# Designing an antibody Fv against a Rho-binding antiterminator

The target is the Rho-binding antiterminator from Lishizhenia.

Target sequence: MKNVSCEMYDVYERLAMHKTPLRMYLKAAAGERVIEGVLVNFRVLEGVEHGYLENGEHFPLIDILRYEELKAE

Starting VH and VL, each numbered sequentially: VH: QVQLQQSDAELVKPGASVKISCKASGYDFTVHEMHWAKQKPEQGLEWIGYIRPSDGNTKYNEKFKGKATLTADKSSSTAYMQLNSLTSEDSAVYFCKRFLIGHWGQGTTLTVSS VL: DIQMTQSPASLSVSVGETVTITCRASENINDDLAWYQQKQGKSPQLLVYAADNLADGVPSRFSGSGSGTQYSLKINSLQSEDFGSYYCQHFRGGPYTFGGGTRLEIK

A model of the two together, with the target as the first chain:
Amino acid sequence: MKNVSCEMYDVYERLAMHKTPLRMYLKAAAGERVIEGVLVNFRVLEGVEHGYLENGEHFPLIDILRYEELKAE
Amino acid sequence: QVQLQQSDAELVKPGASVKISCKASGYDFTVHEMHWAKQKPEQGLEWIGYIRPSDGNTKYNEKFKGKATLTADKSSSTAYMQLNSLTSEDSAVYFCKRFLIGHWGQGTTLTVSS
Amino acid sequence: DIQMTQSPASLSVSVGETVTITCRASENINDDLAWYQQKQGKSPQLLVYAADNLADGVPSRFSGSGSGTQYSLKINSLQSEDFGSYYCQHFRGGPYTFGGGTRLEIK
């Protein structure tokens, strides 16, 4: 498993630019785990692109299986 | 502080090639796409394409396919644009730019003299 | 490809006036739009991102607005340092085209 496509990376950058709150469903050993938050930065760690949340939590972008945009209200 | 430092102005003859550099500092060069744009007087800005340094993937405006070749050197945090088969239509100022958040290089003036 | 139609191409105004520059996209760009200011002989500088977010350090007399295919940059109470060229650019998908530009000149 490698990094996400350029197209998908651009999607995540646009979501970060808009400060869009997300519910992300991440790959986990026993199914999926759910993380909610706003992507605020991206970094490469050991050849893998990571997204960072405001609280400093980070994970490989390739591990995001899908996401939902969260709207206020 | 993000900084993009471009190579010096070039004066070249038609038919030649040139390689313009863009050295990045102040951020993770490898994860952020580096975009390039062309500016001619009176014609405004044209998007050329980008490179993602982490994997070398590129995307080009169709107008510039075959004209421009984008590369990156991760060890020096430097992106490059090679322009081939130069004509007077290629005379312009060329900018590098970090993707969505607008940090721009200072520009490199290319003059193709006939 | 998404085309950006920017207007006006040029504008002569006096210090203190309010100006509005517009960009129309050929299809919905979902607020994926930035505005840049370019002074003579310099590189463009970011003013507004995501249609209506002011970049750090940009005076509050600048504002962005719009949605869908229609976007505007407004400059209230124009200052002498605001003269120059202005460009929009979309970020909806490649090619990431620019508007044709607006030259703002002193009257």

All structures and outcomes here are computed predictions, and none has been checked by experiment.

## 1. VH Val31Asp

VH Val31, in CDR-H1, lies against target Tyr9, Phe42, Arg43, Val44 and Glu49, and its backbone hydrogen-bonds to Tyr9. What happens when it becomes aspartate?

Predicted affinity rises sharply, making this the running best. Asp31 keeps the Tyr9 bond and Arg43 packing, trading its other contacts for a hydrogen bond to the Val44 backbone, previously bonded by VH Asp28. A carboxylate probably suits this spot beside a positive arginine, though contacts also shift elsewhere.

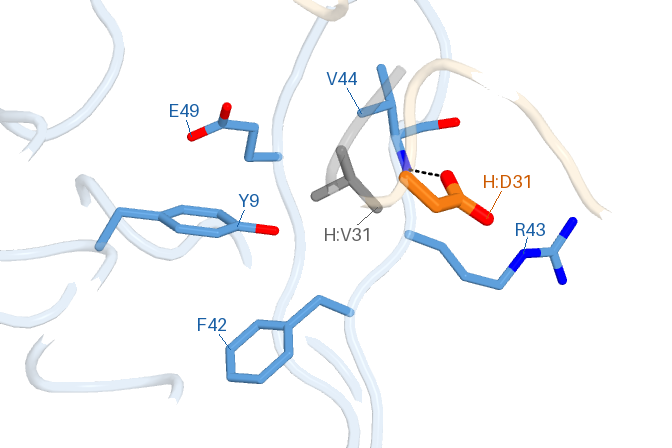
VH Val31Asp, with the old side chain gray, the new one orange, and target Tyr9, Phe42, Arg43, Val44 and Glu49 blue. Throughout, dashed lines are the polar contacts of just the one model drawn; the discussion ignores those that don't recur across predictions.

## 2. VH Phe99Trp

In CDR-H3, VH Phe99 rests on Glu13 and Met17 of a target helix. How does tryptophan compare?

It is predicted to be beneficial and is carried forward. Trp99 retains that packing and hydrogen-bonds to Glu13, while VH Asp31 gains a salt bridge with target Arg43. The indole likely helps by adding a donor without sacrificing aromatic surface.

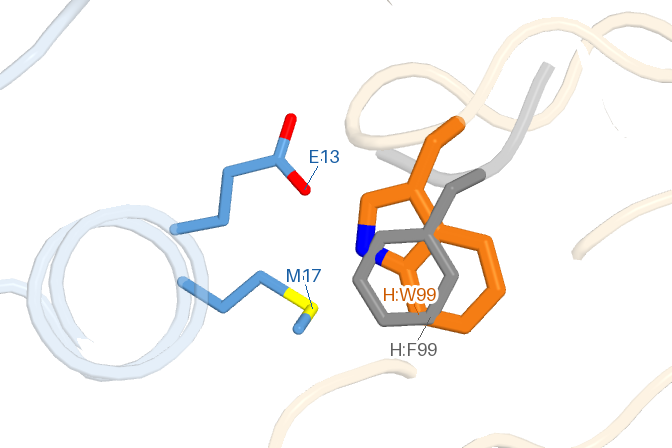
VH Phe99Trp beside target Glu13 and Met17.

## 3. VL Asn30Ser

VL Asn30, in CDR-L1, only grazes target His18. Does serine make a difference?

Predicted binding is essentially unchanged, and the running best keeps asparagine. Serine is just as marginal a neighbour of His18, suggesting that neither side chain contributes much.

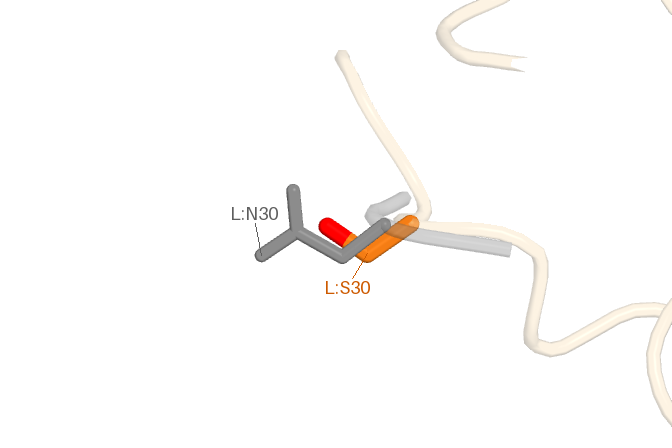
VL Asn30Ser, with no target residue near enough to be drawn.

## 4. VL Asp32Ala

VL Asp32, in CDR-L1, presses against target Arg14, forms a salt bridge with it and hydrogen-bonds to His18. What does trimming it to alanine do?

The variant is expected to be a much weaker binder and is dropped. It cannot be placed reliably on the target, so its contacts are unknown, but losing the carboxylate's interactions is the likely cause.

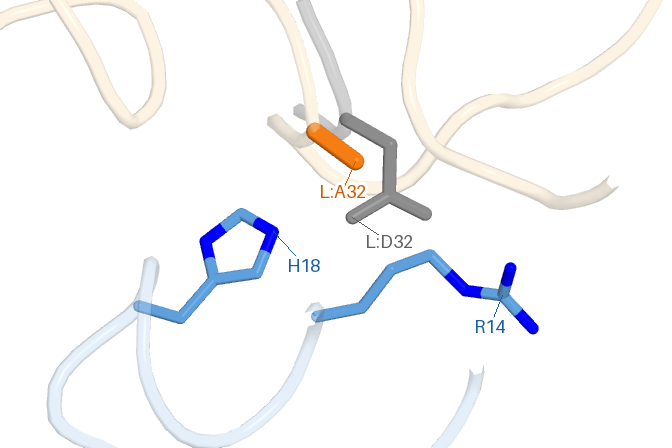
VL Asp32Ala overlaid on the running best's pose, with target Arg14 and His18.

## 5. VL Arg92Asn

The backbone of VL Arg92, in CDR-L3, hydrogen-bonds to target Arg14, while their positive charges sit close together. How does uncharged asparagine fare?

Predicted affinity falls steeply, so arginine stays. Asn92 has no consistent contact with the target. Arginine may hold the loop in a shape that allows the backbone bond, outweighing any repulsion.

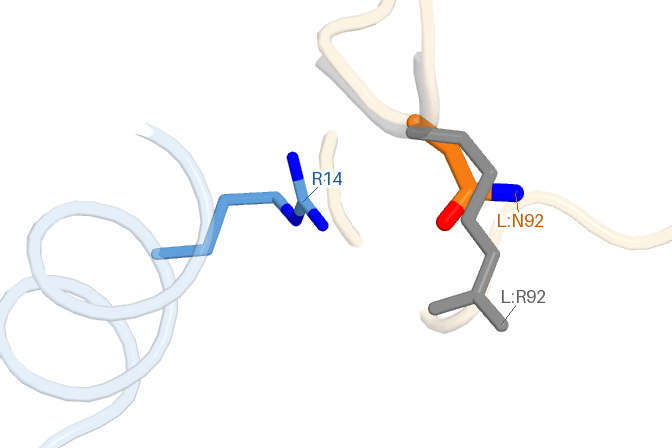
VL Arg92Asn near target Arg14.

## 6. VH Tyr50Arg

VH Tyr50, in CDR-H2, sits against target Cys6 and Asp10, hydrogen-bonding to Asp10 and the Cys6 backbone. What if arginine takes its place?

The mutation is predicted to be very harmful and is discarded. Arg50 forms a salt bridge with Asp10 but loses the packing and the Cys6 bond, and VH Arg52, Ser54 and Asp55 lose contacts too. Charge pairing apparently cannot replace the ring's fit.

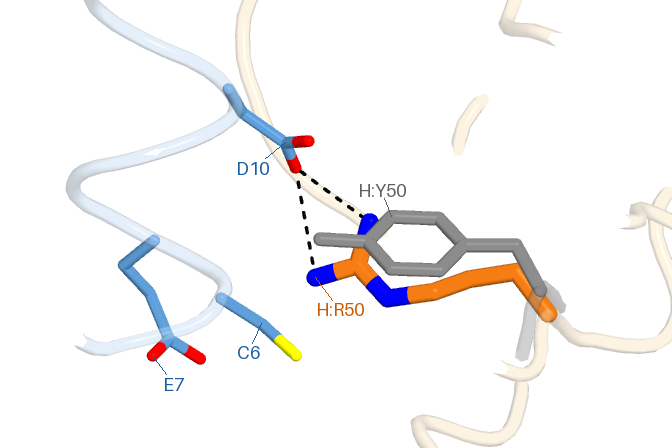
VH Tyr50Arg with target Cys6, Glu7 and Asp10.

## 7. VH Tyr50Glu

What does glutamate do in place of VH Tyr50, against target Cys6 and Asp10?

Predicted binding is greatly reduced relative to the running best. Glu50 lacks tyrosine's contacts and brings a negative charge close to Asp10. Repulsion may contribute, but since both charges fare badly, the missing ring and hydroxyl are the likelier shared cause.

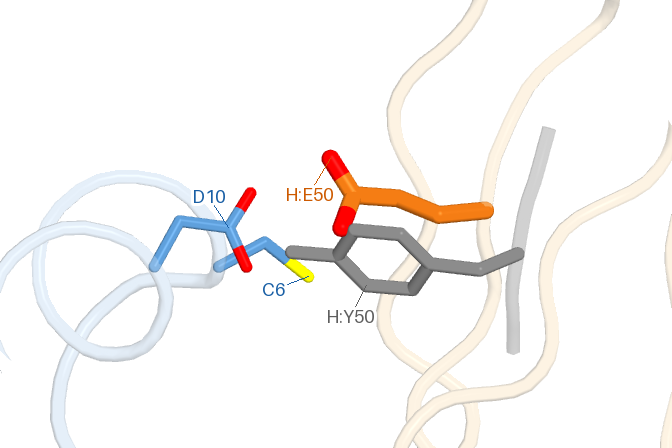
VH Tyr50Glu with target Cys6 and Asp10.

## 8. VL Asp32Gln

VL Asp32 pairs with target Arg14 and hydrogen-bonds to His18. How does glutamine, polar but longer and uncharged, perform here?

It is predicted to be strongly deleterious, and no trustworthy bound arrangement emerges. Together with alanine, this suggests that the site needs aspartate's charge, its short reach, or both. Asp32 stays.

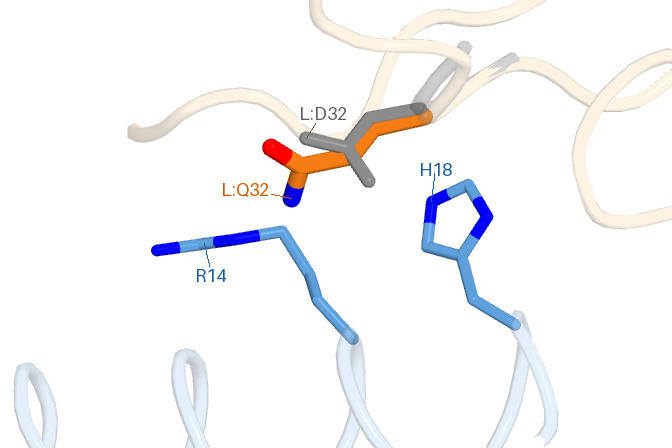
VL Asp32Gln superimposed on the running best's pose, beside target Arg14 and His18.

## 9. VH Asn57Trp

VH Asn57, in CDR-H2, just brushes target Cys6. What comes of a much larger tryptophan?

Predicted affinity falls a long way, and the mutation is left behind. Trp57 does settle against Cys6, but hydrogen bonds from VH Tyr50 to the Cys6 backbone and from VH Ser54 to target Glu49 disappear, as does VH Arg52's packing against target Tyr9. The bulk may displace useful neighbours.

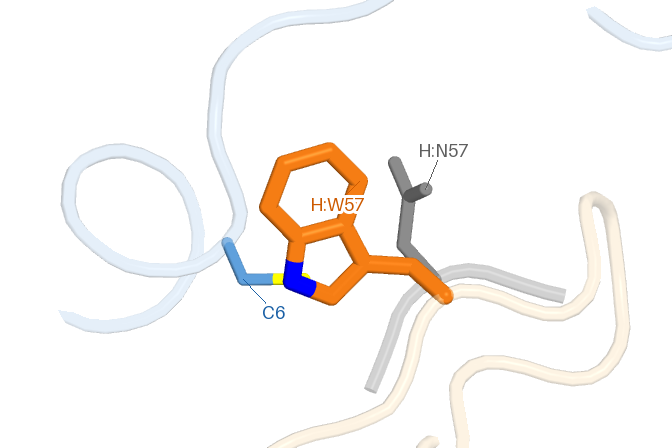
VH Asn57Trp next to target Cys6.

## 10. VL Phe91Arg

In CDR-L3, VL Phe91 leans on target Met17, and its backbone hydrogen-bonds to target Arg14. What is the effect of arginine?

This design is expected to be a far weaker binder, so phenylalanine remains. The modelled complex is too uncertain to read contacts from. Plausibly, arginine gives up a hydrophobic fit with Met17 while adding positive charge near Arg14.

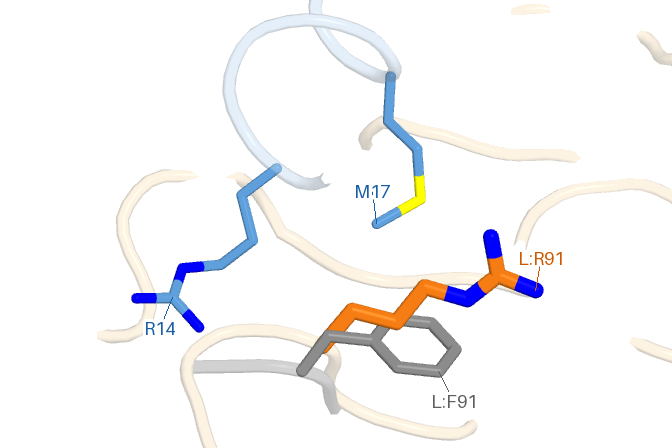
VL Phe91Arg laid onto the running best's pose, with target Arg14 and Met17.

## 11. VL Asp31Tyr

VL Asp31, in CDR-L1, makes only glancing contact with target His18. How does the design respond to tyrosine?

Predicted binding is severely reduced, with no dependable placement on the target, and aspartate is retained. Its slight contact does not explain so large a loss; crowding or a changed loop shape is possible.

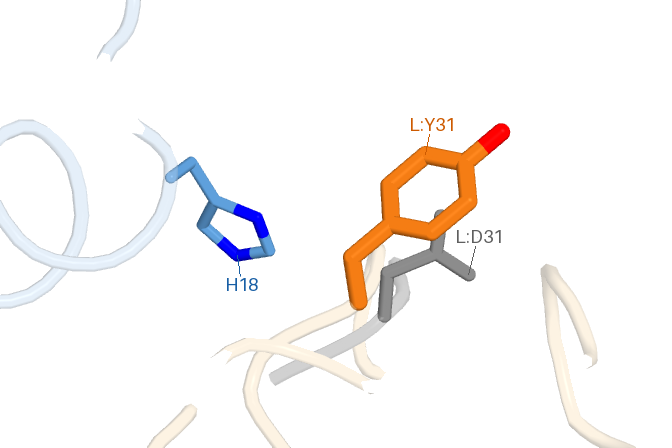
VL Asp31Tyr overlaid on the running best's pose, near target His18.

## 12. VL Asn53Ser

VL Asn53, in CDR-L2, scarcely reaches target Met17. What follows from shortening it to serine?

The mutation is predicted to be neutral and is not adopted. Ser53 makes no persistent target contact, and there was probably little to lose.

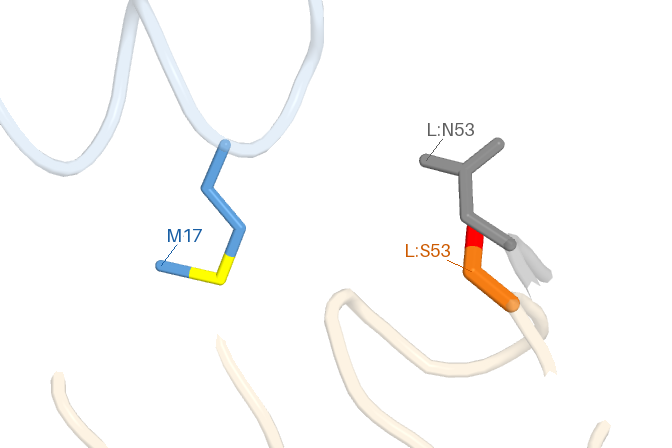
VL Asn53Ser near target Met17.

## 13. VH Arg52His

VH Arg52, in CDR-H2, lies along target Cys6 and Tyr9, hydrogen-bonds to the Val4 backbone and forms a salt bridge with Glu49. What happens with histidine?

A large fall in predicted affinity leaves the running best as it is. The variant's position on the target is unresolved, but histidine, shorter and mostly uncharged, is unlikely to span the same partners.

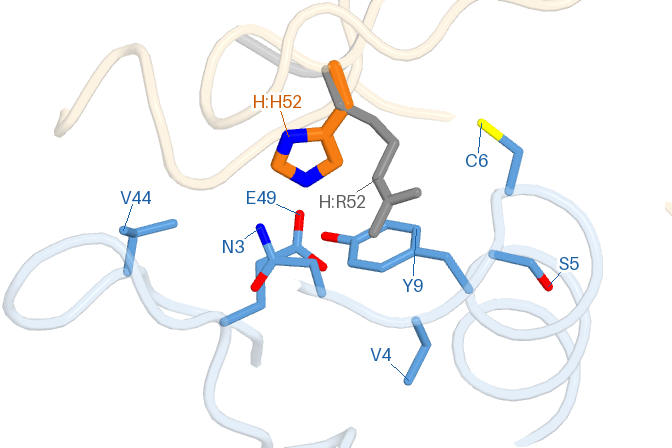
VH Arg52His placed on the running best's pose, among target residues including Val4, Cys6, Tyr9 and Glu49.

## 14. VH Tyr50Lys

VH Tyr50 offers target Cys6 and Asp10 both packing and hydrogen bonds. Where does a flexible lysine leave the design?

Predicted binding is reduced, though less than with arginine or glutamate, and tyrosine stays. Lys50 forms a salt bridge with Asp10, but tyrosine's contacts go, along with VH Arg52's packing against target Cys6 and Tyr9. Again, the aromatic fit seems to matter more than charge.

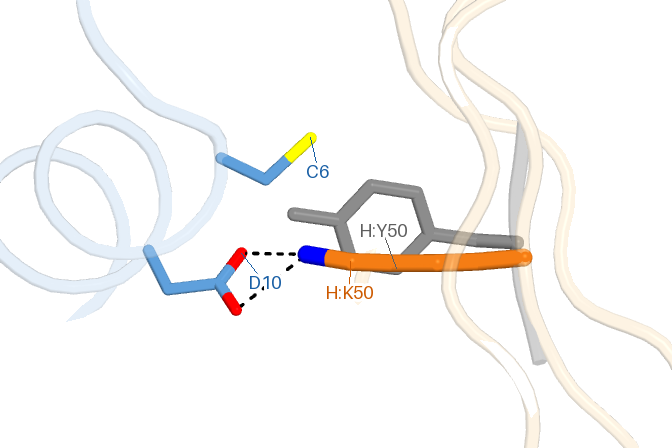
VH Tyr50Lys beside target Cys6 and Asp10.

## 15. VH His32Leu

VH His32, in CDR-H1, lightly touches target Asn41 and Phe42. What does hydrophobic leucine change?

It is predicted to be harmful and is set aside. Leu32 skims target Tyr9 and Glu13 instead, and VH Glu33 no longer rests on Tyr9. These small shifts explain little, though histidine's polar ring may help seat the loop.

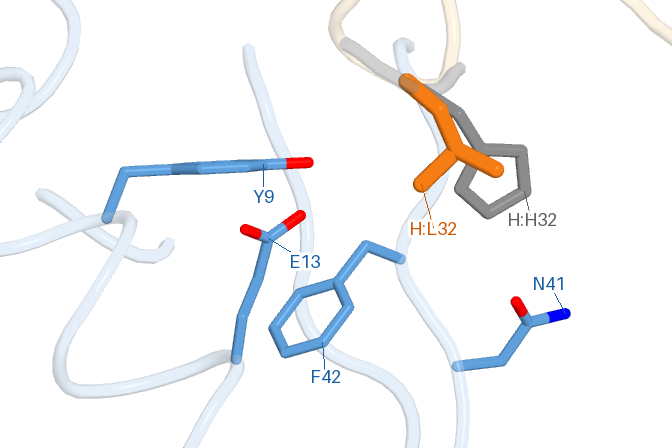
VH His32Leu with target Tyr9, Glu13, Asn41 and Phe42.

## 16. VH Glu33Ser

VH Glu33, in CDR-H1, lies against target Tyr9, near the similarly charged Asp10 and Glu13. How does serine do?

The variant is expected to be a much stronger binder and becomes the running best. Ser33 stays against Tyr9 and adds a hydrogen bond to it through its own backbone, while VH His32 now bonds to target Asn41 and the Phe42 backbone. Removing a negative charge probably lets the loop settle beside the acidic patch.

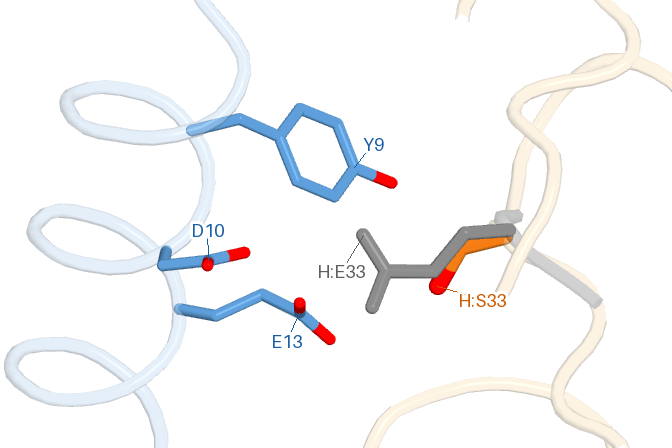
VH Glu33Ser with target Tyr9, Asp10 and Glu13.

## What this target wants from a binder

The best design overall carries VH Val31Asp/Glu33Ser/Phe99Trp, and its predicted binding is greatly improved over the start, with a confidently modelled interface.

Final sequences: VH: QVQLQQSDAELVKPGASVKISCKASGYDFTDHSMHWAKQKPEQGLEWIGYIRPSDGNTKYNEKFKGKATLTADKSSSTAYMQLNSLTSEDSAVYFCKRWLIGHWGQGTTLTVSS VL: DIQMTQSPASLSVSVGETVTITCRASENINDDLAWYQQKQGKSPQLLVYAADNLADGVPSRFSGSGSGTQYSLKINSLQSEDFGSYYCQHFRGGPYTFGGGTRLEIK

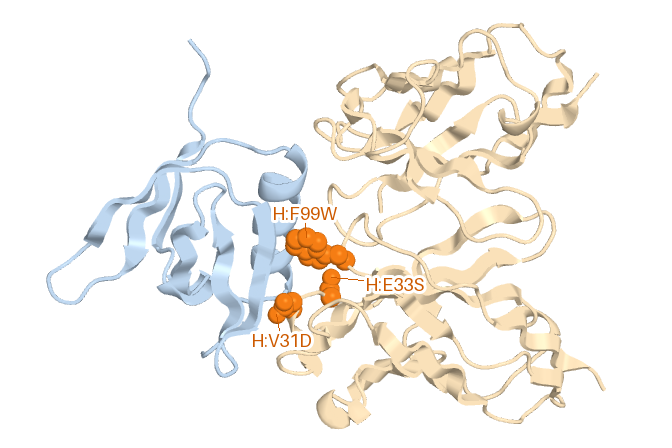
The final complex, with the target pale blue, the binder pale orange and the VH Val31Asp/Glu33Ser/Phe99Trp side chains as orange spheres.

The predictions favor aspartates facing the target's arginines: VH Asp31 at Arg43 and VL Asp32 at Arg14. Around target Asp10 and Glu13, they prefer uncharged side chains, namely a small serine at VH 33 and the hydrogen-bonding aromatics VH Tyr50 and Trp99. They also favor keeping the long, positive VH Arg52 for target Glu49, polar VH His32 by target Asn41, aromatic VL Phe91 on target Met17, and VL Arg92, whose backbone engages target Arg14.

They disfavor glutamate at VH 33, a charge of either sign at VH 50, and bulky aromatics at VH 57 or VL 31. Serine at the peripheral VL 30 or 53 is predicted to be harmless but brings no gain. Charge alone is an incomplete guide: removing a like charge raises predicted affinity at VH 33 and lowers it at VL 92, so check what else a residue supports before replacing it.